A tryptophan on a loop, flanked by an arginine and close to a phenylalanine, is the landmark of this site on a DUF3833 domain-containing protein from Aureimonas. Around it, strands and loops present leucines, more phenylalanines and several charged side chains. Our binder is an antibody Fv, with a heavy and a light chain.

Target: MKRRALCGAALAVSLGLLALPARAADDFSLRSFFAGHSVSGGEIRTLGLFRERFTARFEGQAKGDALDLDERFRFEDGPRLQRWHLVERGGRVTGTVETEDGEGKLQGPFPVSGTSGPDGAVLAYRGIAPGGGRWRFDFRHTITPRTDGTAGNRVRISRFGLPLAGARVTFAKSEAALAPHLADP

Starting binder: VH: EVQLVESGAEVKKPGSSVKVSCKASGDTSPRYFISWVRQAPGQGLEWMGGIAVSEGATNYAQKFQGRVTITADESTSTAYMELSSLRSEDTAVYYCARSDYDKKSPPVNYPPFGVWGQGTTVTVSS VL: QSALTQPASVSGSLGQSVTISCTGSSSDGVKLVFVSWYQQHPGKAPNLMIYDDTRASGVSNRFSGSKSGNTASLTISGLQAEDEADYYCSSLDSKGLWVFGGGTKLTVL

The two are predicted to dock like this:
Amino acid sequence: MKRRALCGAALAVSLGLLALPARAADDFSLRSFFAGHSVSGGEIRTLGLFRERFTARFEGQAKGDALDLDERFRFEDGPRLQRWHLVERGGRVTGTVETEDGEGKLQGPFPVSGTSGPDGAVLAYRGIAPGGGRWRFDFRHTITPRTDGTAGNRVRISRFGLPLAGARVTFAKSEAALAPHLADP
Amino acid sequence: EVQLVESGAEVKKPGSSVKVSCKASGDTSPRYFISWVRQAPGQGLEWMGGIAVSEGATNYAQKFQGRVTITADESTSTAYMELSSLRSEDTAVYYCARSDYDKKSPPVNYPPFGVWGQGTTVTVSS
Amino acid sequence: QSALTQPASVSGSLGQSVTISCTGSSSDGVKLVFVSWYQQHPGKAPNLMIYDDTRASGVSNRFSGSKSGNTASLTISGLQAEDEADYYCSSLDSKGLWVFGGGTKLTVL
Repeated sequence: MKRRALCGAALAVSLGLLALPARAADDFSLRSFFAGHSVSGGEIRTLGLFRERFTARFEGQAKGDALDLDERFRFEDGPRLQRWHLVERGGRVTGTVETEDGEGKLQGPFPVSGTSGPDGAVLAYRGIAPGGGRWRFDFRHTITPRTDGTAGNRVRISRFGLPLAGARVTFAKSEAALAPHLADP
Repeated sequence: EVQLVESGAEVKKPGSSVKVSCKASGDTSPRYFISWVRQAPGQGLEWMGGIAVSEGATNYAQKFQGRVTITADESTSTAYMELSSLRSEDTAVYYCARSDYDKKSPPVNYPPFGVWGQGTTVTVSS
Repeated sequence: QSALTQPASVSGSLGQSVTISCTGSSSDGVKLVFVSWYQQHPGKAPNLMIYDDTRASGVSNRFSGSKSGNTASLTISGLQAEDEADYYCSSLDSKGLWVFGGGTKLTVL
């Protein structure tokens, strides 16, 4: 959660607050958003041919610049795990992801790179799809915080530069916060 | 052990339409794509379009956009290809072909044509 | 003009090896993804032989597929008379639609 307060209003002896909107919360970070429990709902589309809705539950542990994050998907054909280890430093993100394949075995770790800042994060890696097999894909996540405390994630999935699929996902800190976004992730 | 059986040969006049059927048997896979591929005499294979049967979603090659309509009836495991405004150059063998998606992953891959029908000869002549 | 270019014909003697190439068109932006290879005997439907580098069920290990840059290759070793057929590669175009190469006639001498 990004935090920044304007001292002028608070220091005016707790008088009437200014009509101006409060300054937005402090800078977005993957660590602050995903620390503890969070949830998601989304839909993947393969170039207009197939659609699949899915959800996930997240458990994250932030320590210093690092985030260890377990992402447990629910797809139509069953659960899958992705395990992230990310380091945010100086606007850069580095780390790894491990992804459960169709036979239940974690594959990887796959190197992750990206950027992060107050307006969101971009993560990229080459790996497998959750529940997938032998093929490698390039994943690009563009994560954008929203004013209601949720975050959007647009996922681009490609191979050898050819776009093959995309997903739209909403992250939320609770099931209640997620619910309004499930009809149109 | 999936098998694809196509409807019988057709002789058509120019300007008319043809509708070829492709019935799948021996299969329980939940997710698959049916393509239509034609081959004129002495020529190569030409992908026309296809349908993701459970989704009803279609894609067509640009060359056939506007003339081809591909449909499916999931309850009978049958796909159809209708080609309109026939010309003599549409004389060809029309194959249906099936691709099966991995059941354990989101559909992010494009699997190959693993099973083919026997082909339907369409002859367009006056 | 196919977006995938194959030689029109190749030949080899019994017991030798041949390689059939399939090259994506750089001018059309075609990239080789999900490459597959099909064998077609006269009067018959095509049969899937190779998907990427994996042989289809029942296909002899004399058939192998590989890719380097924007060119895929089908290699047939230990040529036998029944290998004489037409061979097609397939991949996706820049819009994600399937395309076939023009085909290669293999003659076994």

Every structure and every effect on binding here comes from computation, with no experiment behind it. Numbering is sequential along each chain, not by an antibody scheme.

At the start, heavy CDR-H1 and CDR-H2 surround target L49 and F50, CDR-H3 stretches across the site, and the light chain meets target R134, W135 and L162. Each round alters the best design so far, the template.

## Round 1

Q: Should heavy V108M and N109I with light D52W be considered a gain-of-binding variant?

A: No, it is predicted to lose a great deal. In the template, heavy V108 rests on target F137, light D52 lies against target W135, and heavy N109 has no steady partner. The variant cannot be placed reliably. Crowding by larger side chains is plausible, but no single change can be blamed.

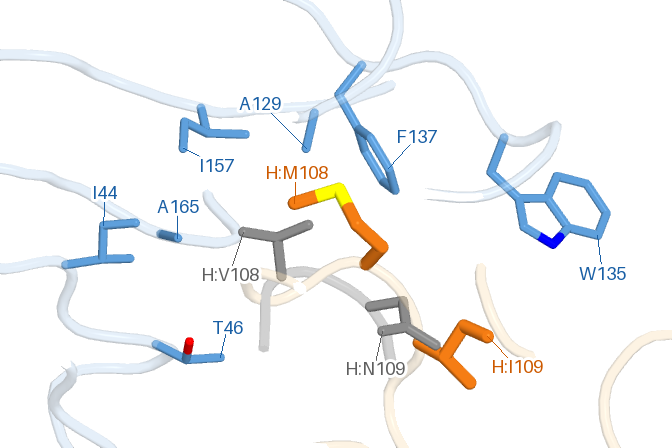
Heavy V108M and N109I near target T46, W135 and F137, with old side chains gray, new ones orange and target residues blue. The close-ups each come from a single predicted structure, whose polar contacts are dashed; some don't hold up in repeat predictions, and the text doesn't count them.

## Round 2

Q: Can we order heavy P106Y with light F34L and S94N without worrying about losing binding?

A: Yes, predicted binding holds steady. Heavy Y106 keeps target I44 but loses F75, light L34 keeps only target W135, and light 94 still just grazes target L162. A new salt bridge from heavy K103 to target E52 may offset the losses. The template stays.

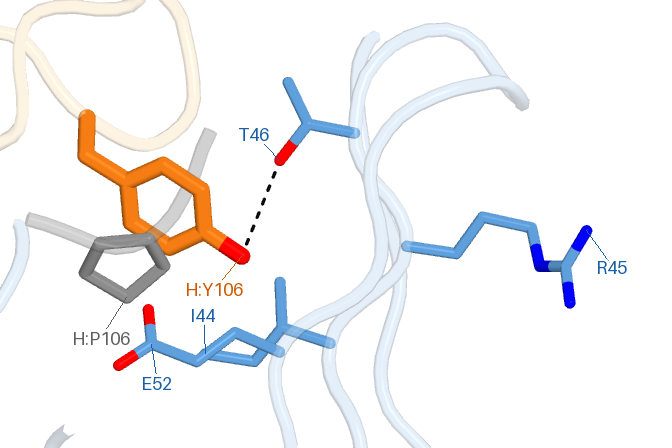
Heavy P106Y near target I44, T46 and E52, with the old binder overlaid on the new pose.

## Round 3

Q: What would you expect from heavy A57V?

A: Expect weaker binding, likely. The alanine sits against target L49, and with valine the model finds no dependable pose. Perhaps this spot has too little room for a branched side chain.

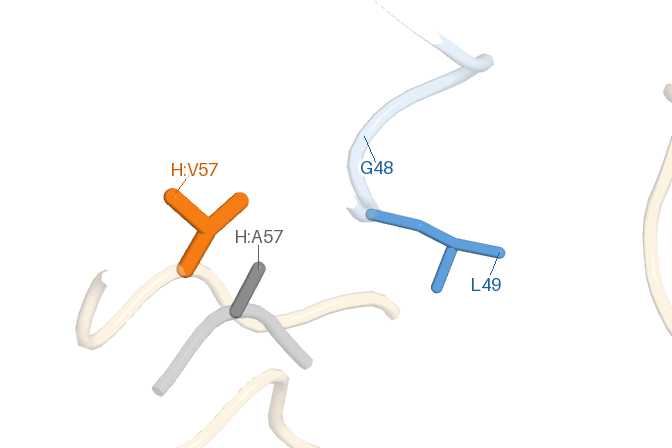
Heavy A57V beside target G48 and L49.

## Round 4

Q: Does binding rise after heavy Y101K and V108L with light G96H?

A: Yes, predicted binding rises, and this becomes the template. Light G96 only brushed target L47 and L162; histidine presses against both and hydrogen-bonds to the backbone of target P163. Heavy 101 trades packing on target F50 for a salt bridge with E52, while heavy 108 leaves target F137 for glancing contacts. The histidine looks useful, though this round cannot separate the three changes.

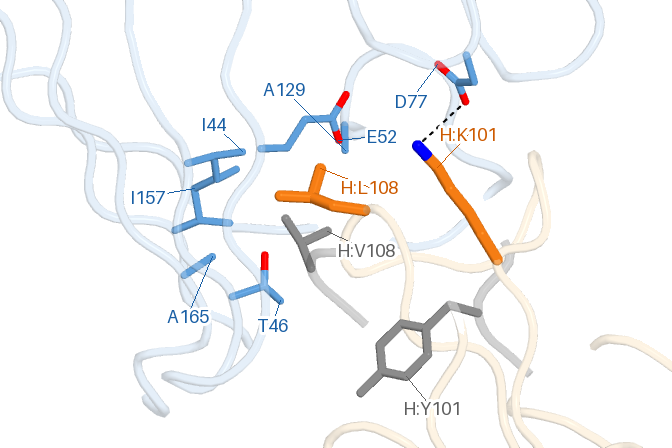
Heavy V108L and Y101K among target T46, E52, D77 and A129.

## Round 5

Q: Do heavy R31L and Y32N with light L32D make a gain-of-binding variant?

A: No, the predicted loss is large. Heavy R31 bonded to the backbone of target R51 and paired with E76, and a leucine side chain can do neither. Heavy Y32 and light L32 only skimmed target F50 and F160, respectively. With no trustworthy pose for the variant, the missing arginine remains only a suspect.

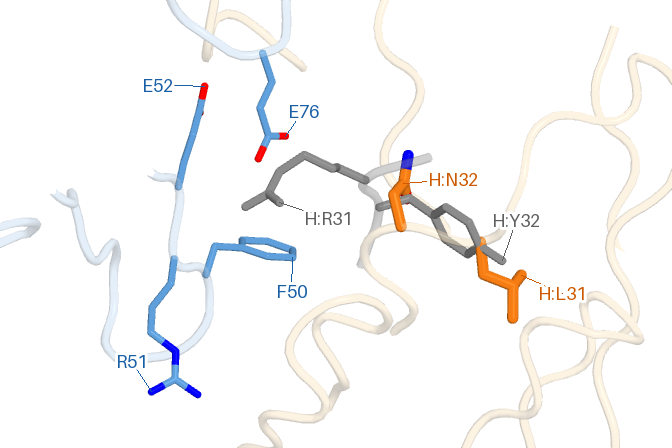
Heavy R31L and Y32N near target F50, R51 and E76, with the variant overlaid on the earlier pose.

## Round 6

Q: Is light H96Y safe to order without losing binding?

A: No, predicted binding drops. Tyrosine keeps the hydrogen bond to the backbone of target P163 and leans on that proline, but gives up target L47 and L162. The smaller histidine ring seems to fit those leucines better.

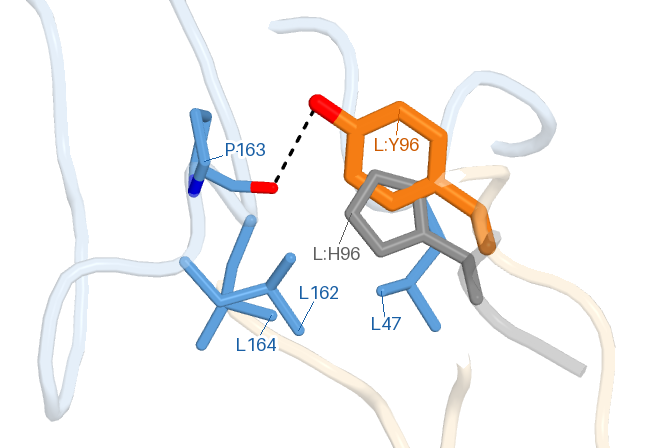
Light H96Y among target L47, L162, P163 and L164.

## Round 7

Q: What would you expect if heavy S105P and P107S were applied?

A: Expect stronger binding, probably, so both are carried forward. Their own contacts explain little: heavy P105 just reaches target E52, and heavy 107 loses a faint touch on target T46. Moving the proline may reshape the loop, since heavy K104 now packs against target D77 and heavy N109 against target W135. Heavy K101 loses its salt bridge along the way.

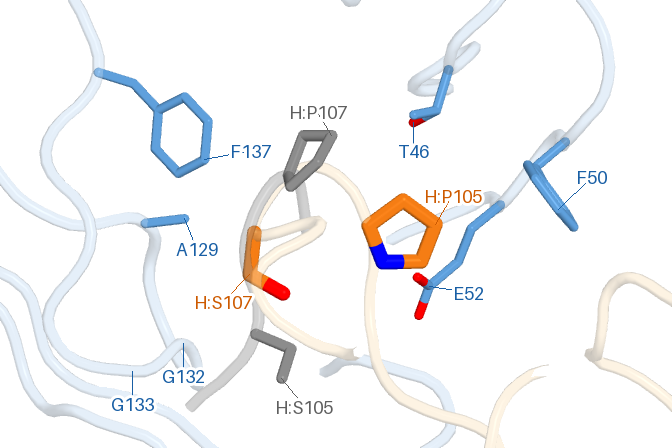
Heavy S105P and P107S near target T46, E52 and F137, with the old binder overlaid on the new pose.

## Round 8

Q: Does binding rise after heavy S107L?

A: Yes, it rises in the model, and the leucine joins the template. Serine had no steady partner, whereas leucine nestles against target L47 and F50. This single change earns the credit, probably by burying nonpolar surface.

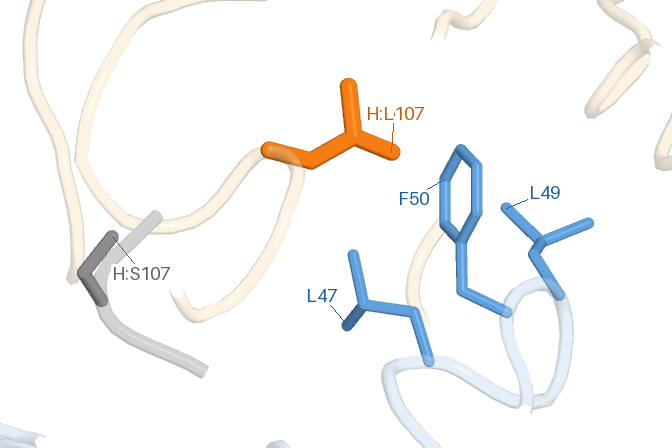
Heavy S107L beside target L47, L49 and F50, with the old binder overlaid on the new pose.

## Round 9

Q: Should heavy S54K and L107S with light T54E count as a gain of binding?

A: No, the prediction is neutral, and the template stays. Heavy K54, at a previously idle position, pairs with target E76, and light 54 turns its hydrogen bond to target R134 into a salt bridge. These may compensate for heavy 107 losing its packing on target L47 and F50.

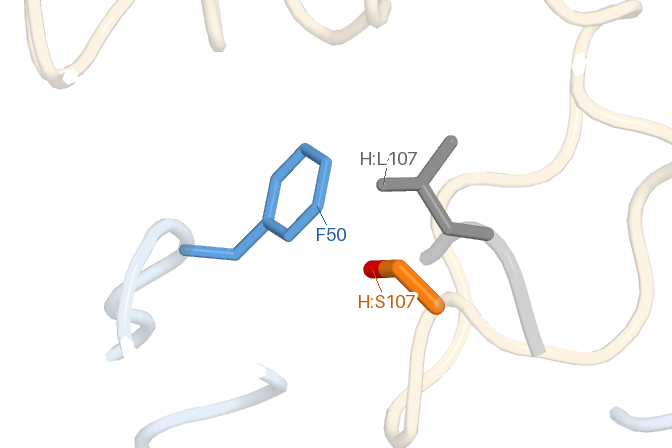
Heavy L107S beside target F50, with the old binder overlaid on the new pose.

## Round 10

Q: Can we order heavy E55D, P106V and L107S without risking binding?

A: No, predicted binding drops sharply. Heavy D55 still bonds to the backbone of target R51, but all three positions stop packing on target F50, and heavy 107 and 108 let go of target L47. Uncovering this hydrophobic patch is the likely cost.

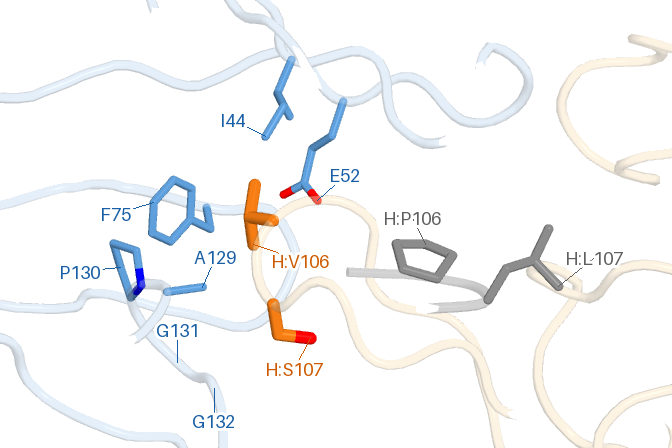
Heavy L107S and P106V near target I44, A129 and G131, with the old binder overlaid on the new pose.

## Round 11

Q: What would you expect from light F34L alone?

A: Expect roughly unchanged binding. Phenylalanine touches target W135, F137, R159 and L164, while leucine retains only W135. Elsewhere, light K67 gains target F160 and light T54 loses its bond to target R134. The ring's wider reach appears dispensable, though the template keeps it.

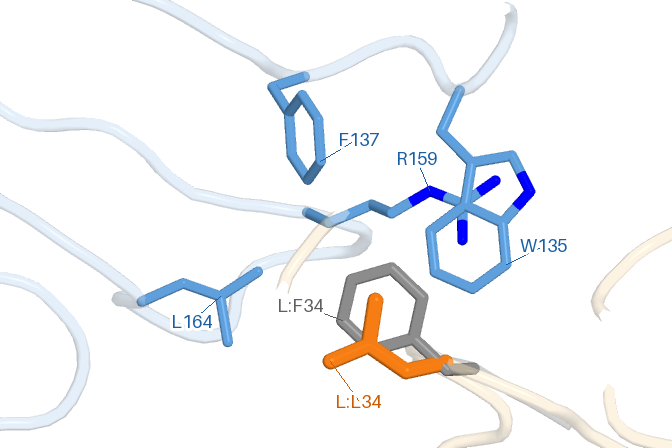
Light F34L among target W135, F137, R159 and L164.

## Round 12

Q: Does binding rise after heavy K104R and P105S with light D53N?

A: No, computed binding falls steeply. Heavy K104 paired with target E52 and D77; arginine makes only a backbone bond to D77 and approaches the like charge of target R80. Heavy 105 loses its packing on target A129 and F137, and neutral light N53 loses the salt bridge to target R134. Any of these could contribute.

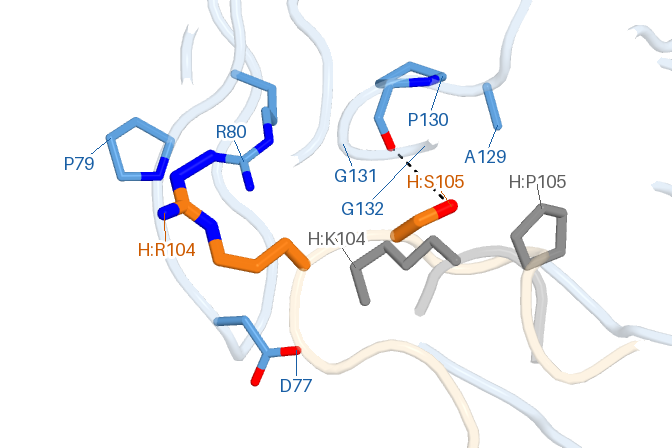
Heavy K104R and P105S near target D77, R80 and A129, with the old binder overlaid on the new pose.

## Round 13

Q: Do heavy P106I and P111L with light H96N amount to a gain of binding?

A: No, a loss is predicted. Light N96 retains target L47 and the P163 backbone bond, but misses L162 and L164, which histidine covers in this template. Heavy 106 shifts from target F50 to T46, E52 and F75, and heavy 111 gains only a graze of target W135. Thinner cover of the leucines may be responsible, echoing round 6.

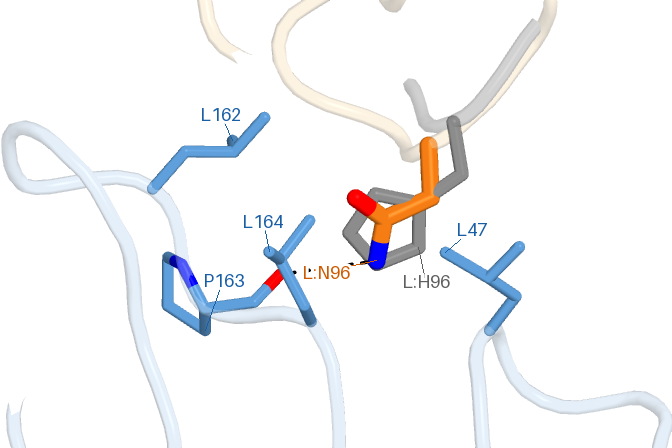
Light H96N among target L47, L162, P163 and L164.

## Round 14

Q: Can heavy E55Q and P106Q with light F34L be ordered without fear for binding?

A: No, modelled binding drops. Heavy Q55 preserves its contacts, heavy Q106 leaves target F50 for T46 and E52, and light L34 holds only target W135 and F137. Light D53 and T54 also release target R134. Since light F34L was neutral alone, suspicion falls on the heavy changes or the combination.

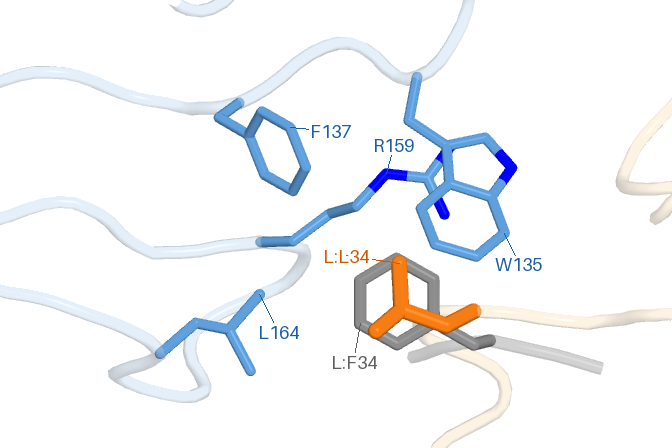
Light F34L near target W135, F137, R159 and L164.

## Round 15

Q: What would you expect from heavy L108V with light F34Y and D53T?

A: Expect weaker binding, likely. Heavy L108 now lies against target T46, L47, F137 and L164, and the shorter valine holds none steadily. Light Y34 loses target F137 and R159, while light 53 exchanges its salt bridge with target R134 for a hydrogen bond. Lost packing and lost charge may both matter.

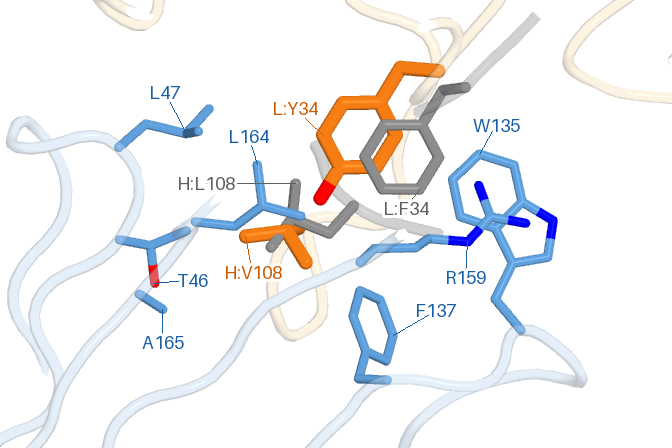
Light F34Y and heavy L108V among target L47, W135, F137 and L164.

## Round 16

Q: Does binding rise after light V30Y?

A: No, predicted binding stays flat, and the template stands. Tyrosine reaches target L162, where valine had no steady partner. An added contact need not bring a gain, perhaps because light V33 and H96 already cover this leucine.

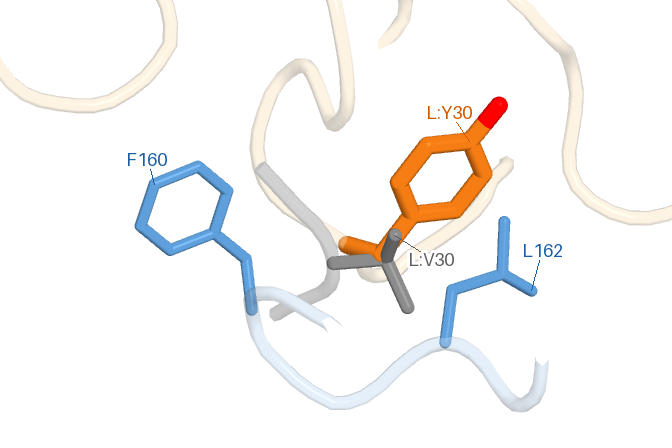
Light V30Y beside target F160 and L162.

## Round 17

Q: Should light V33I be considered a gain-of-binding variant?

A: No, it is predicted to be neutral and is not adopted. Isoleucine keeps the backbone hydrogen bond to target R159 and the packing on R159, L162 and L164. Its extra carbon adds contact with target F160 to no evident benefit.

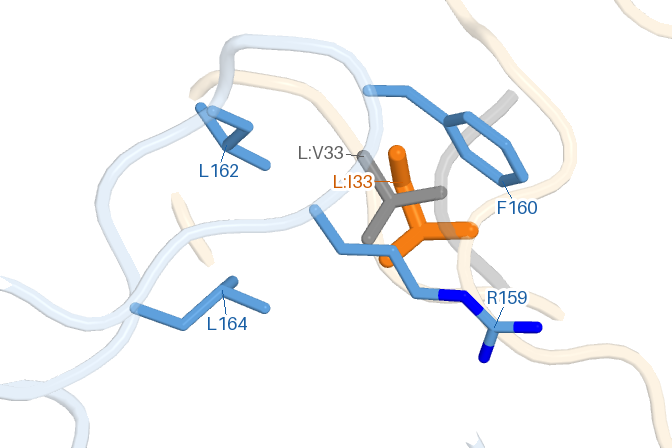
Light V33I among target R159, F160, L162 and L164.

## What the target wants

The best design is the template from round 8, predicted to bind far better than the start. It carries heavy Y101K, S105P, P107L and V108L, and light G96H.

Final binder: VH: EVQLVESGAEVKKPGSSVKVSCKASGDTSPRYFISWVRQAPGQGLEWMGGIAVSEGATNYAQKFQGRVTITADESTSTAYMELSSLRSEDTAVYYCARSDKDKKPPLLNYPPFGVWGQGTTVTVSS VL: QSALTQPASVSGSLGQSVTISCTGSSSDGVKLVFVSWYQQHPGKAPNLMIYDDTRASGVSNRFSGSKSGNTASLTISGLQAEDEADYYCSSLDSKHLWVFGGGTKLTVL

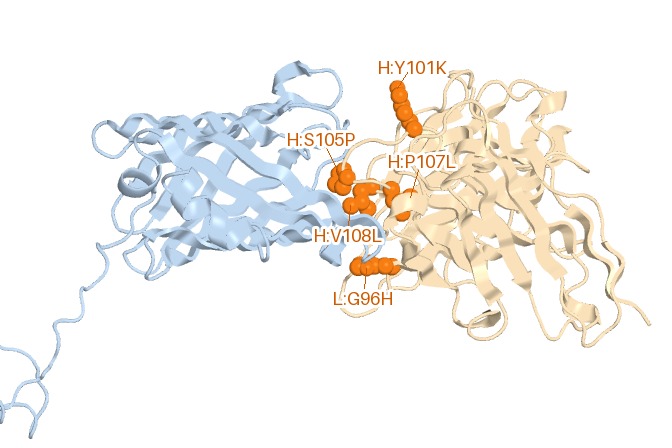
The final complex, with the target pale blue, the binder pale orange and side chains that differ from the start as orange spheres.

The predictions favor hydrophobic cover for target L47, F50, F137 and L164, supplied by prolines at heavy 105 and 106 and leucines at heavy 107 and 108. Of these, only heavy L107 was tested alone. At light 96 they favor histidine, which combines leucine packing with a bond to the target backbone, and at heavy 57 they prefer alanine to valine beside target L49.

Around that core, the favored designs match charges: heavy R31 with target E76, heavy K104 with target E52 and D77, and light D53 with target R134, although this evidence comes from combined changes. Light 30, 33 and 34 tolerate the single substitutions tried without gaining from them. The predictions argue against uncovering target L47 and F50, breaking those salt bridges, or bringing positive charge toward target R80.